User: What surface does this nanobody cover on its target, a lipoyl-binding domain-containing protein from Halobacteria?

Target: MREPGAMTDGTDRAAVTLAEWPDDADADEGVVVNWFAREGAHVDADASLCEVQIEKVSVDVLAPVAGTLTEVVAAEDAEFARGDTLAWISPDAG

Starting nanobody: DVQLQESGGGLVQAGGSLRLSCAASGSISSFFIMGWWRQAPGKEREFVARIKDDGNIKLADSVKGRFTISIDSAENTLALQMNRLKPEDTAVYYCFAADGKKYWGQGTQVTVSS

Modelled complex:
């Protein structure tokens, strides 16, 4: 029996991270170059969400799941470290 | 579906100028981001310039001060004015647009001779 007024929050949010770092990069930091979707946009799984640069290498950061891009954490020109969350996706209910 | 068509490429001497245009089949104002990427022979495609729907502009360091990106609302086109061209600017230039879904043009060749 569900209680009135209780809401399940976005506990199933998926973190957007750079999954694979270039092997030859010495730095564990990168810079966000361009976002390709705005907050609130629907994105497909594996869609390229943003372009980042790690030293001399440009890499696309992909959506881990299909859903709504609810929050951009690392804006364009922001520096980020290995493992940092760059954005949050609320996965599709399906 | 949206189609992007570039024009204005060609052969030009170093120090010269070219103006690229990109026509969109739908309203160009509907995109979150529009821009230009280029690919030289033997190289990966690289960012050149982009403009966002709020008017914010970004240019790659290699083209700052030489290239200008703009939207012509009357013509429904994205433009790239390229001044003081150098041989290293030789590439196929691609128009790009996105609002969640990404769209690429077929590209236009720019060749800068020394």
């Amino acid at each position: 029996m569900r209680e009135p007024g209780a809401m399940t929050d976005g506990t199933d949010r998926a973190a957007v991270t750079l999954a694979e770092w270039p092997d030859d990069a010495d730095a564990d930091e990168g810079v966000v170059v361009n976002w390709f979707a705005r907050e609130g946009a629907h994105v497909d799984a594996d869609a390229s969400l943003c372009e980042v640069q790690i030293e001399k290498v440009s890499v696309d950061v992909l959506a881990p799941v299909a859903g709504t891009l609810t929050e951009v954490v690392a804006a364009e020109d922001a520096e980020f470290a290995r493992g940092d969350t760059l954005a949050w996706i609320s996965p599709d209910a399906g | 579906d949206v189609q992007l068509q570039e024009s204005g490429g060609g052969l030009v001497q170093a120090g010269g100028s070219l103006r690229l245009s990109c026509a969109a089949s739908g309203s160009i104002s509907s995109f979150f981001i529009m821009g230009w990427w280029r690919q030289a022979p033997g190289k990966e495609r690289e960012f050149v310039a982009r403009i966002k729907d709020d008017g914010n502009i970004k240019l790659a360091d290699s083209v700052k001060g030489r290239f200008t990106i703009s939207i012509d609302s009357a013509e429904n086109t994205l433009a790239l004015q390229m001044n003081r061209l150098k041989p290293e600017d030789t590439a196929v230039y691609y128009c790009f647009a996105a609002d969640g879904k990404k769209y690429w043009g077929q590209g236009t060749q720019v060749t800068v001779s020394s």

Model: It covers a patch of strands and loops, including the target's V33 to R38, S48, and the acidic pair E76 and D77. Numbering is sequential along each chain, not by an antibody scheme. All structures and binding outcomes here are computed, and none is measured.

User: Call the best design so far the reference, beginning with the starting nanobody. What does F32Y/K58R do? In CDR1, F32 rests against target F36, A37 and R38. In CDR2, K58 hydrogen-bonds to the target's V33 backbone and forms a salt bridge with its D77.

Model: Predicted binding is about unchanged, so the reference stays. Both residues keep those contacts, while Y32 adds packing on target W35 and R58 on target V33. Preserving the ring and the positive charge probably preserves their roles.

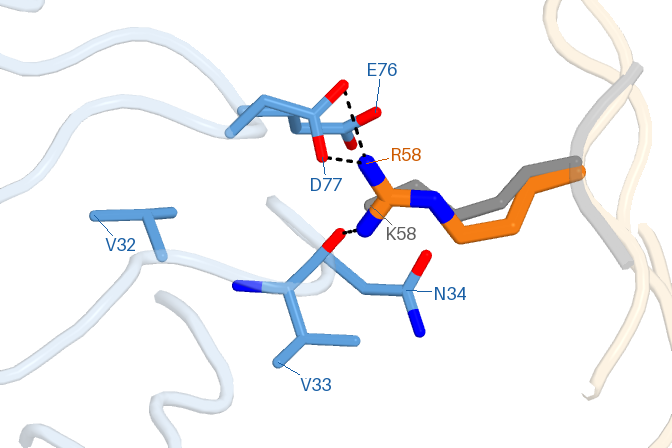
K58R near target V33, E76 and D77, with the old side chain gray, the new one orange and target residues blue. Here and below, any dashes link polar atoms that lie close in one sampled model; the description keeps to bonds found in a majority of the models.

User: And K101R? This CDR3 lysine has no steady target contact.

Model: It comes out level in the prediction and is set aside. R101 finds no steady partner either. Contacts appear elsewhere, including a salt bridge from binder K102 to target D60, without an evident benefit.

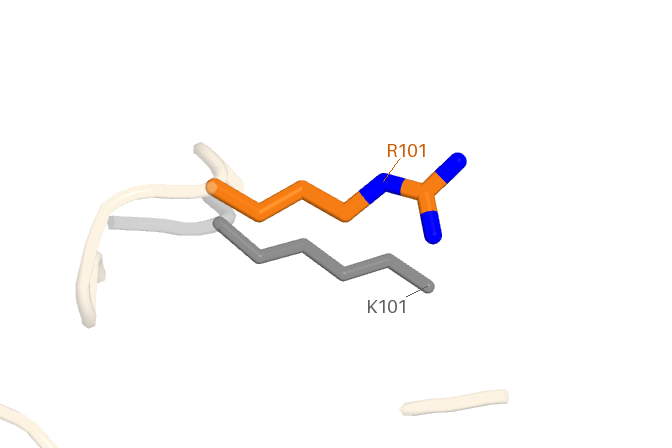
K101R, with no target residue close enough to be drawn.

User: Next door, binder K102 lies against target S48. What about K102R?

Model: This replacement is predicted to boost binding and enters the reference. R102 packs on target F36 and forms a salt bridge with target D60, while binder I33 gains contact with target N34. Arginine's long reach and flat end may suit a spot between a ring and an acid.

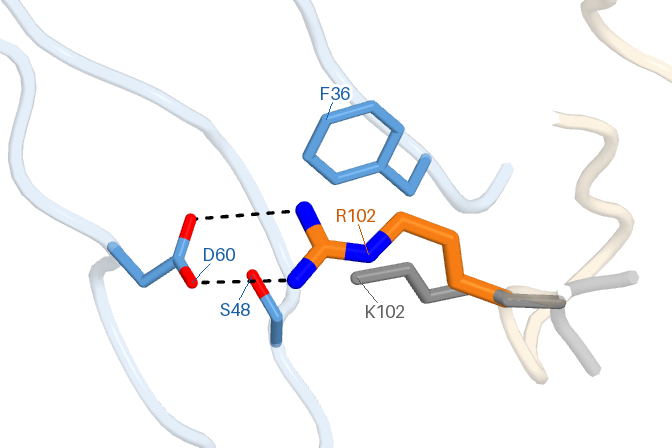
K102R with target F36, S48 and D60.

User: How does D53H/A98V fare? D53 in CDR2 pairs with target R38, and A98 in CDR3 touches target F36.

Model: It falls far behind in the prediction. H53 has no steady contact. V98 still touches target F36, but binder G100 loses its backbone hydrogen bond to that residue. The missing charge pair, crowding by valine, or both could be responsible.

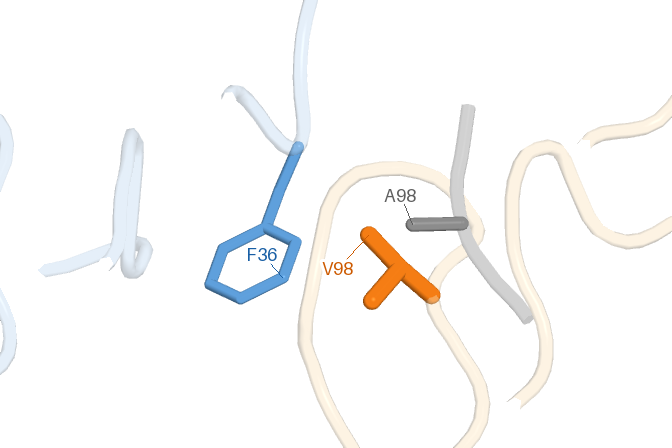
A98V beside target F36.

User: What about F32Y alone, where the phenylalanine lies on target F36, A37 and R38?

Model: Predicted binding barely moves, and F32 stays. Tyrosine covers the same residues, suggesting that its hydroxyl is tolerated but adds little.

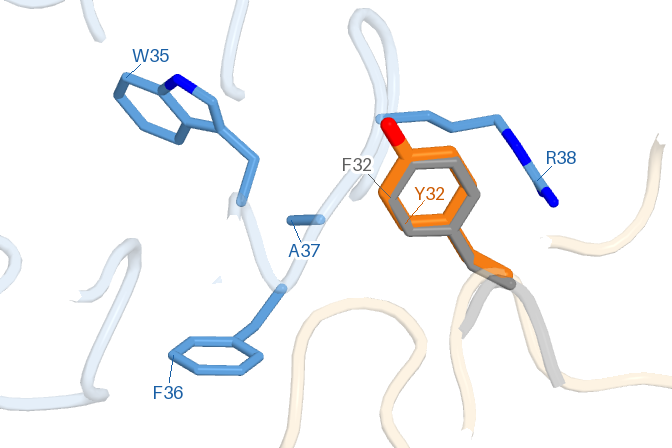
F32Y with target W35, F36, A37 and R38.

User: And F32E, putting an acid against that same stretch?

Model: It is predicted to diminish binding. E32 forms a salt bridge with target R38 but no longer packs on target F36 or A37. Since tyrosine is tolerated, broad ring contact seems worth more here than an extra charge pair.

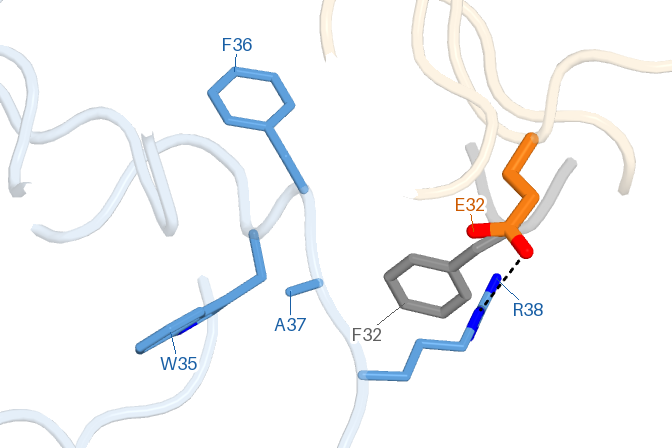
F32E with target F36, A37 and R38.

User: I33, also in CDR1, sits against target N34 and F36. What does I33H do?

Model: It is predicted to impair binding severely. H33 keeps both contacts and even hydrogen-bonds to the target's W35 backbone, though binder K58 loses a salt bridge to target E76. The contacts hardly explain so large a drop; perhaps a polar ring fits poorly in place of a branched hydrocarbon.

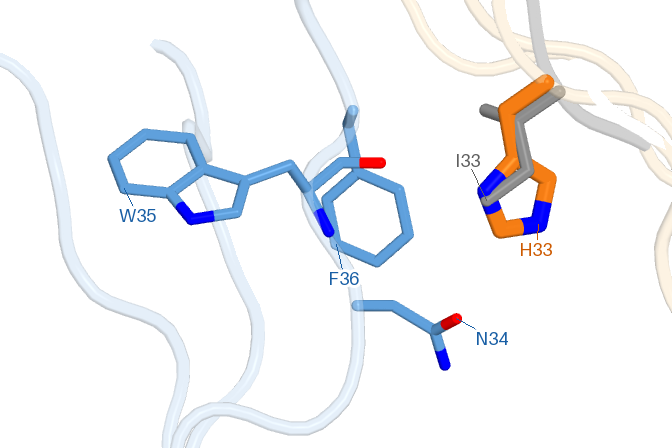
I33H with target N34, W35 and F36.

User: R50 in CDR2 starts out with a hydrogen bond to target N34 and a salt bridge to target E76. What about R50F?

Model: The variant comes out behind in the prediction. F50 packs on both residues without bonding to either, and binder K58 loses its bridge to target E76. A bulky, nonpolar ring is probably a poor neighbor for these polar groups.

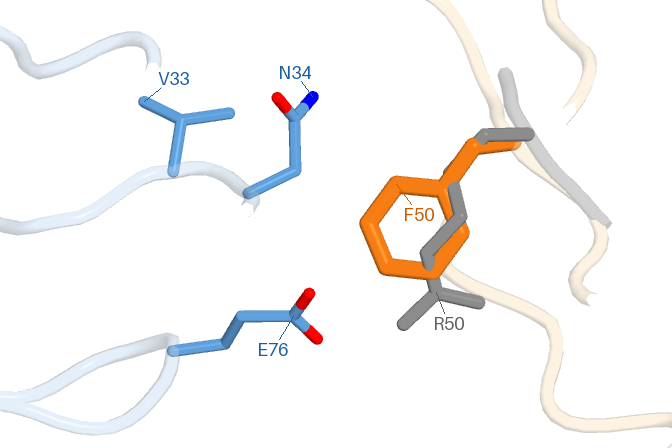
R50F with target V33, N34 and E76.

User: And F96H, where the CDR3 phenylalanine meets target F36?

Model: The prediction shows no real change, so F96 remains. H96 still packs on target F36, and binder R102 adds contacts with target S48. Either flat ring appears to serve here.

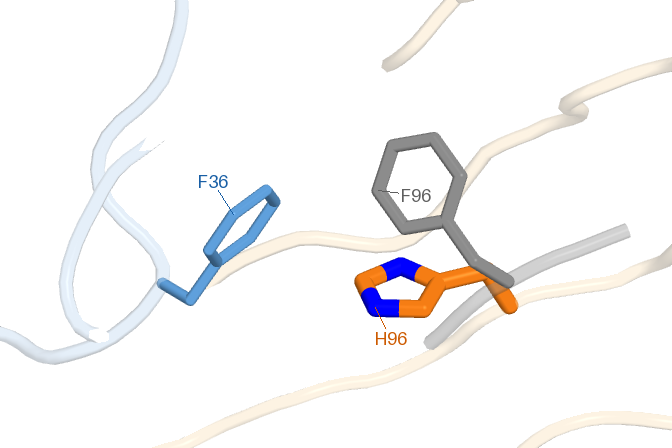
F96H beside target F36.

User: What does K101R/R102L do? K101 has no steady partner, while R102 touches target F36 and pairs with target D60.

Model: The pair is predicted to improve binding, and both replacements enter the reference. R101 forms a salt bridge with target D44. L102 keeps the contact with target F36 but gives up the charge pair, and binder framework residue R45 gains one with target E51. Leucine plausibly suits the aromatic neighbor. K101R was neutral earlier, but beside a different residue, so neither replacement can take sole credit.

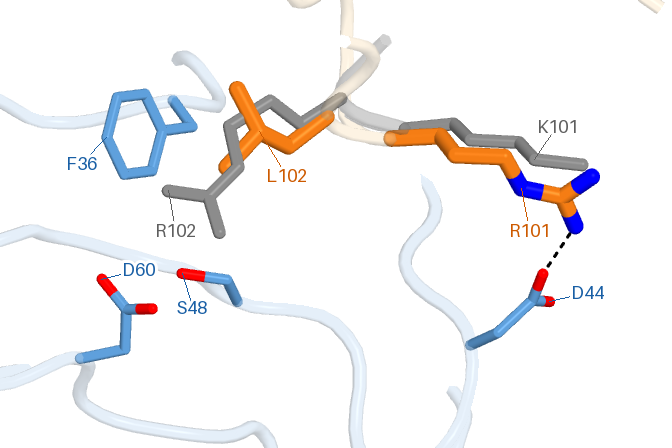
K101R/R102L with target F36, D44, S48 and D60.

User: How about K52F/K58L in CDR2? K52 pairs with target E76, and K58 now bonds to target E76, D77 and the V33 backbone.

Model: This trial lands far behind in the prediction. F52 only grazes target E76, and L58 only grazes target V33. Binder R45 and R50 lose salt bridges too. Removing positive charges opposite an acidic patch is the likely cause.

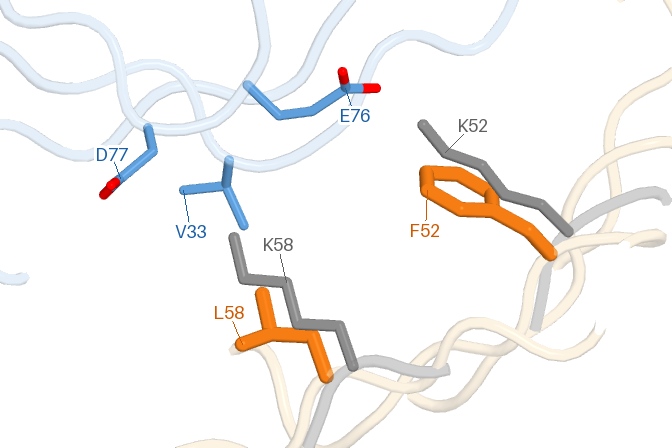
K52F/K58L with target V33, E76 and D77.

User: And K58L alone, changing the lysine that holds target V33, E76 and D77?

Model: It is predicted to diminish binding, though less than the double replacement. L58 just brushes target V33. Unlike the arginine tried earlier, leucine offers neither a positive charge nor a side-chain hydrogen bond donor, which probably explains the loss.

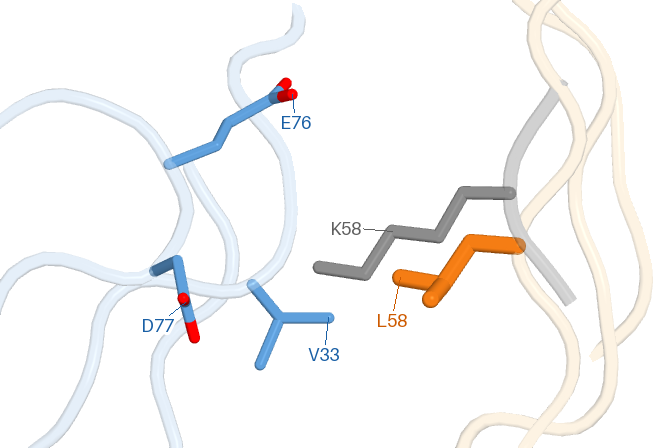
K58L with target V33, E76 and D77.

User: In the current reference, binder R50 pairs with target E76. What does R50S do?

Model: It comes out ahead in the prediction and is carried forward. S50 has only a faint contact with target N34. Binder framework residue W37 trades its contact with target F36 and hydrogen bond to target E51 for a hydrogen bond to target N34 and packing on target S58. Given the loss with phenylalanine, a small side chain may let the surfaces settle together, while binder K52 and K58 still serve the acidic patch.

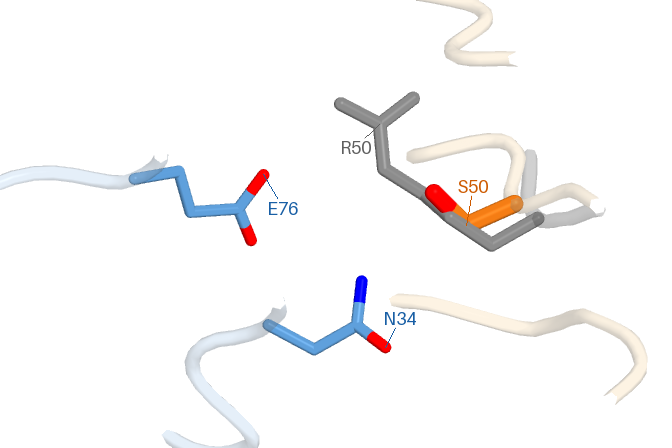
R50S with target N34 and E76.

User: With S50 in place, what about K52F, at the lysine bridging to target E76?

Model: It is predicted to impair binding. F52 packs on target E76 but cannot pair with its charge, the probable reason. Binder W37 also loses its hydrogen bond to target N34, and binder K58 its bond to the target's V33 backbone.

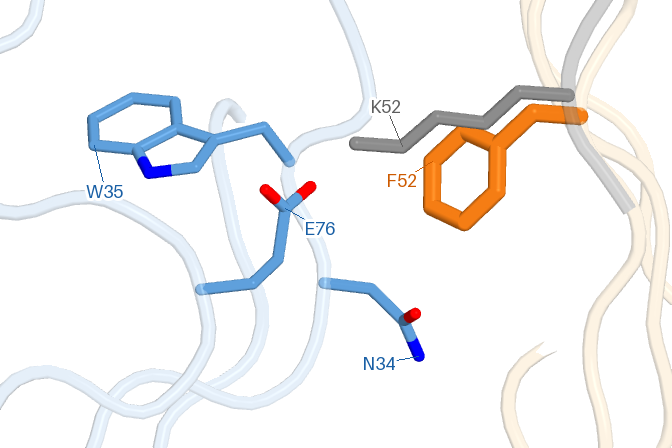
K52F with target N34, W35 and E76.

User: And K58L in this reference, where the lysine still engages target V33, E76 and D77?

Model: Here it is predicted to diminish binding sharply. L58 makes only glancing contact with target V33, N34 and E76. The penalty is larger than before, perhaps because binder R50 is no longer there to supply another positive charge.

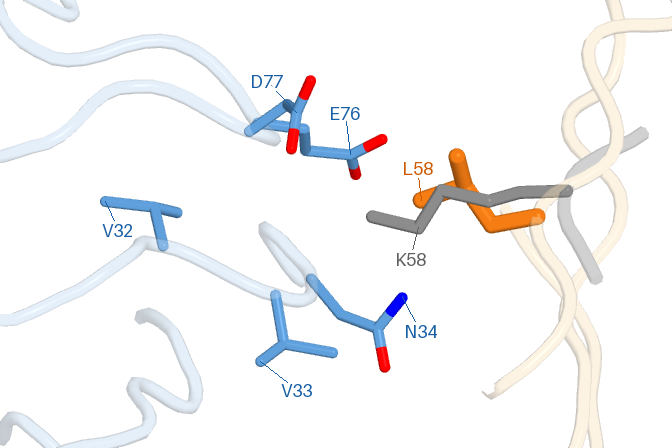
K58L with target V33, N34, E76 and D77.

User: What about F32Y/K58L? F32 now spans target W35 to R38, and K58 has those same polar bonds.

Model: The combination comes out far behind in the prediction. Y32 retains target F36, A37 and R38 but loses W35, and L58 scarcely reaches target V33 and N34. K58L alone causes a large drop, so it probably accounts for much of this one.

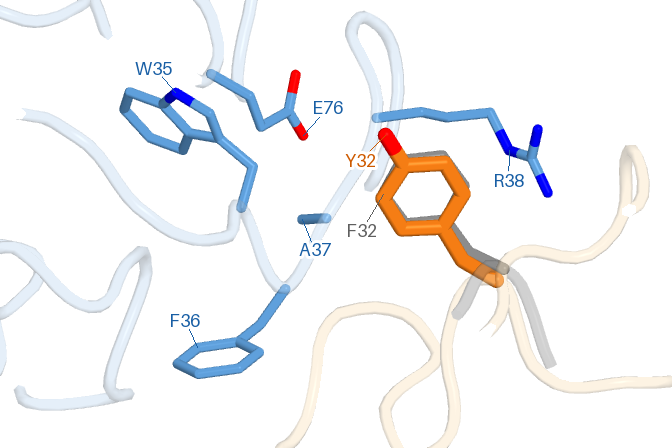
F32Y with target W35, F36, A37 and R38.

User: Binder A98 sets its methyl group against target F36. What happens with A98G?

Model: It is predicted to impair binding greatly. G98 hardly meets target F36, and binder W37 loses contacts with target N34, E51 and S58. The methyl may fill a small space beside the ring, and glycine may also loosen CDR3.

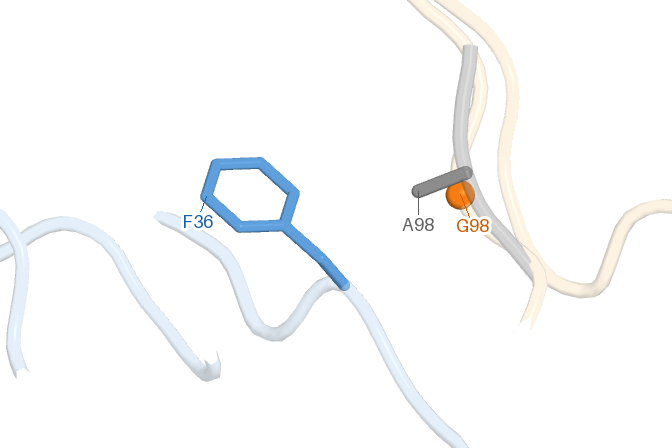
A98G beside target F36.

User: How does K52F/K58L fare alongside S50? Both lysines pair with target E76, and K58 also holds target D77 and the V33 backbone.

Model: It falls far behind in the prediction, and the modelled placement is too uncertain to describe contacts. Each replacement is unfavorable alone, and together they presumably leave the acidic patch without partners.

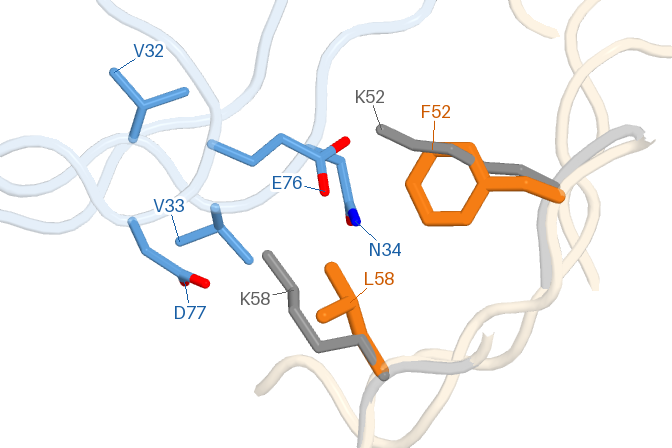
K52F/K58L laid onto the earlier design's pose, with target V33, N34, E76 and D77.

User: And G100F? This CDR3 glycine makes a backbone-to-backbone hydrogen bond with target F36.

Model: It is predicted to diminish binding heavily. The bond disappears, F100 merely skims target H42, and binder I33 loses contact with target F36. Glycine probably permits a close approach or backbone shape that phenylalanine cannot.

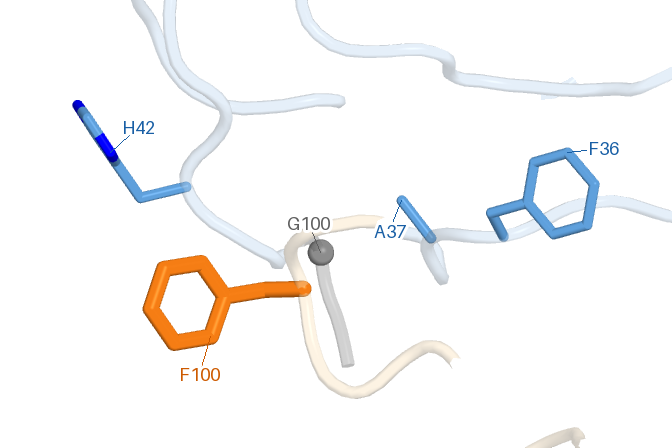
G100F with target F36, A37 and H42.

User: Which design is best overall?

Model: The one carrying R50S/K101R/K102L. It comes out far ahead of the start in the prediction, with a confidently modelled interface.

Final nanobody: DVQLQESGGGLVQAGGSLRLSCAASGSISSFFIMGWWRQAPGKEREFVASIKDDGNIKLADSVKGRFTISIDSAENTLALQMNRLKPEDTAVYYCFAADGRLYWGQGTQVTVSS

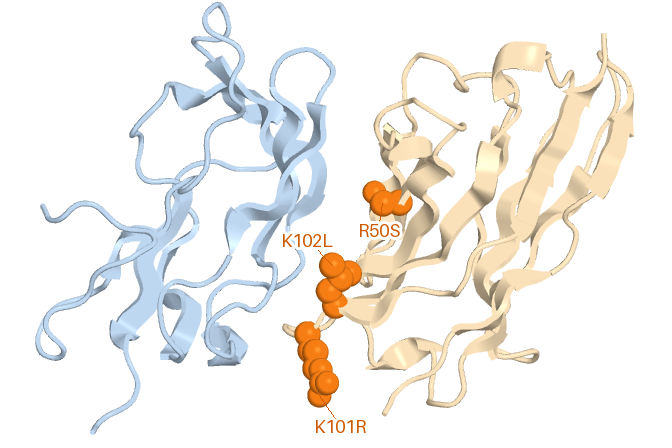
The whole final complex, with the target pale blue, the binder pale orange and side chains that differ from the start as orange spheres.

User: What does this target want from a binder?

Model: The predictions favor a close, largely nonpolar fit around target F36. On the binder, that means an aromatic ring at 32, isoleucine at 33, phenylalanine or histidine at 96, alanine at 98, and glycine at 100 for the backbone bond. Leucine at 102 is favored together with arginine at 101, although the latter's salt bridge is not among the final model's contacts.

They also favor positive charges at binder 52 and 58, facing target E76 and D77, with a small serine at 50. Binder D53 pairs with target R38, though its contribution is never isolated. The binder's framework extends the interface through W37, E44, R45 and F47, none of which is varied, with R45 pairing with target E51 and D60.

The changes the predictions disfavor are hydrophobic replacements for the CDR2 lysines, phenylalanine at binder 50 or 100, glutamate at 32, histidine at 33 and glycine at 98. An added salt bridge or hydrogen bond is no assurance of better predicted binding when the side chain suits its surroundings poorly.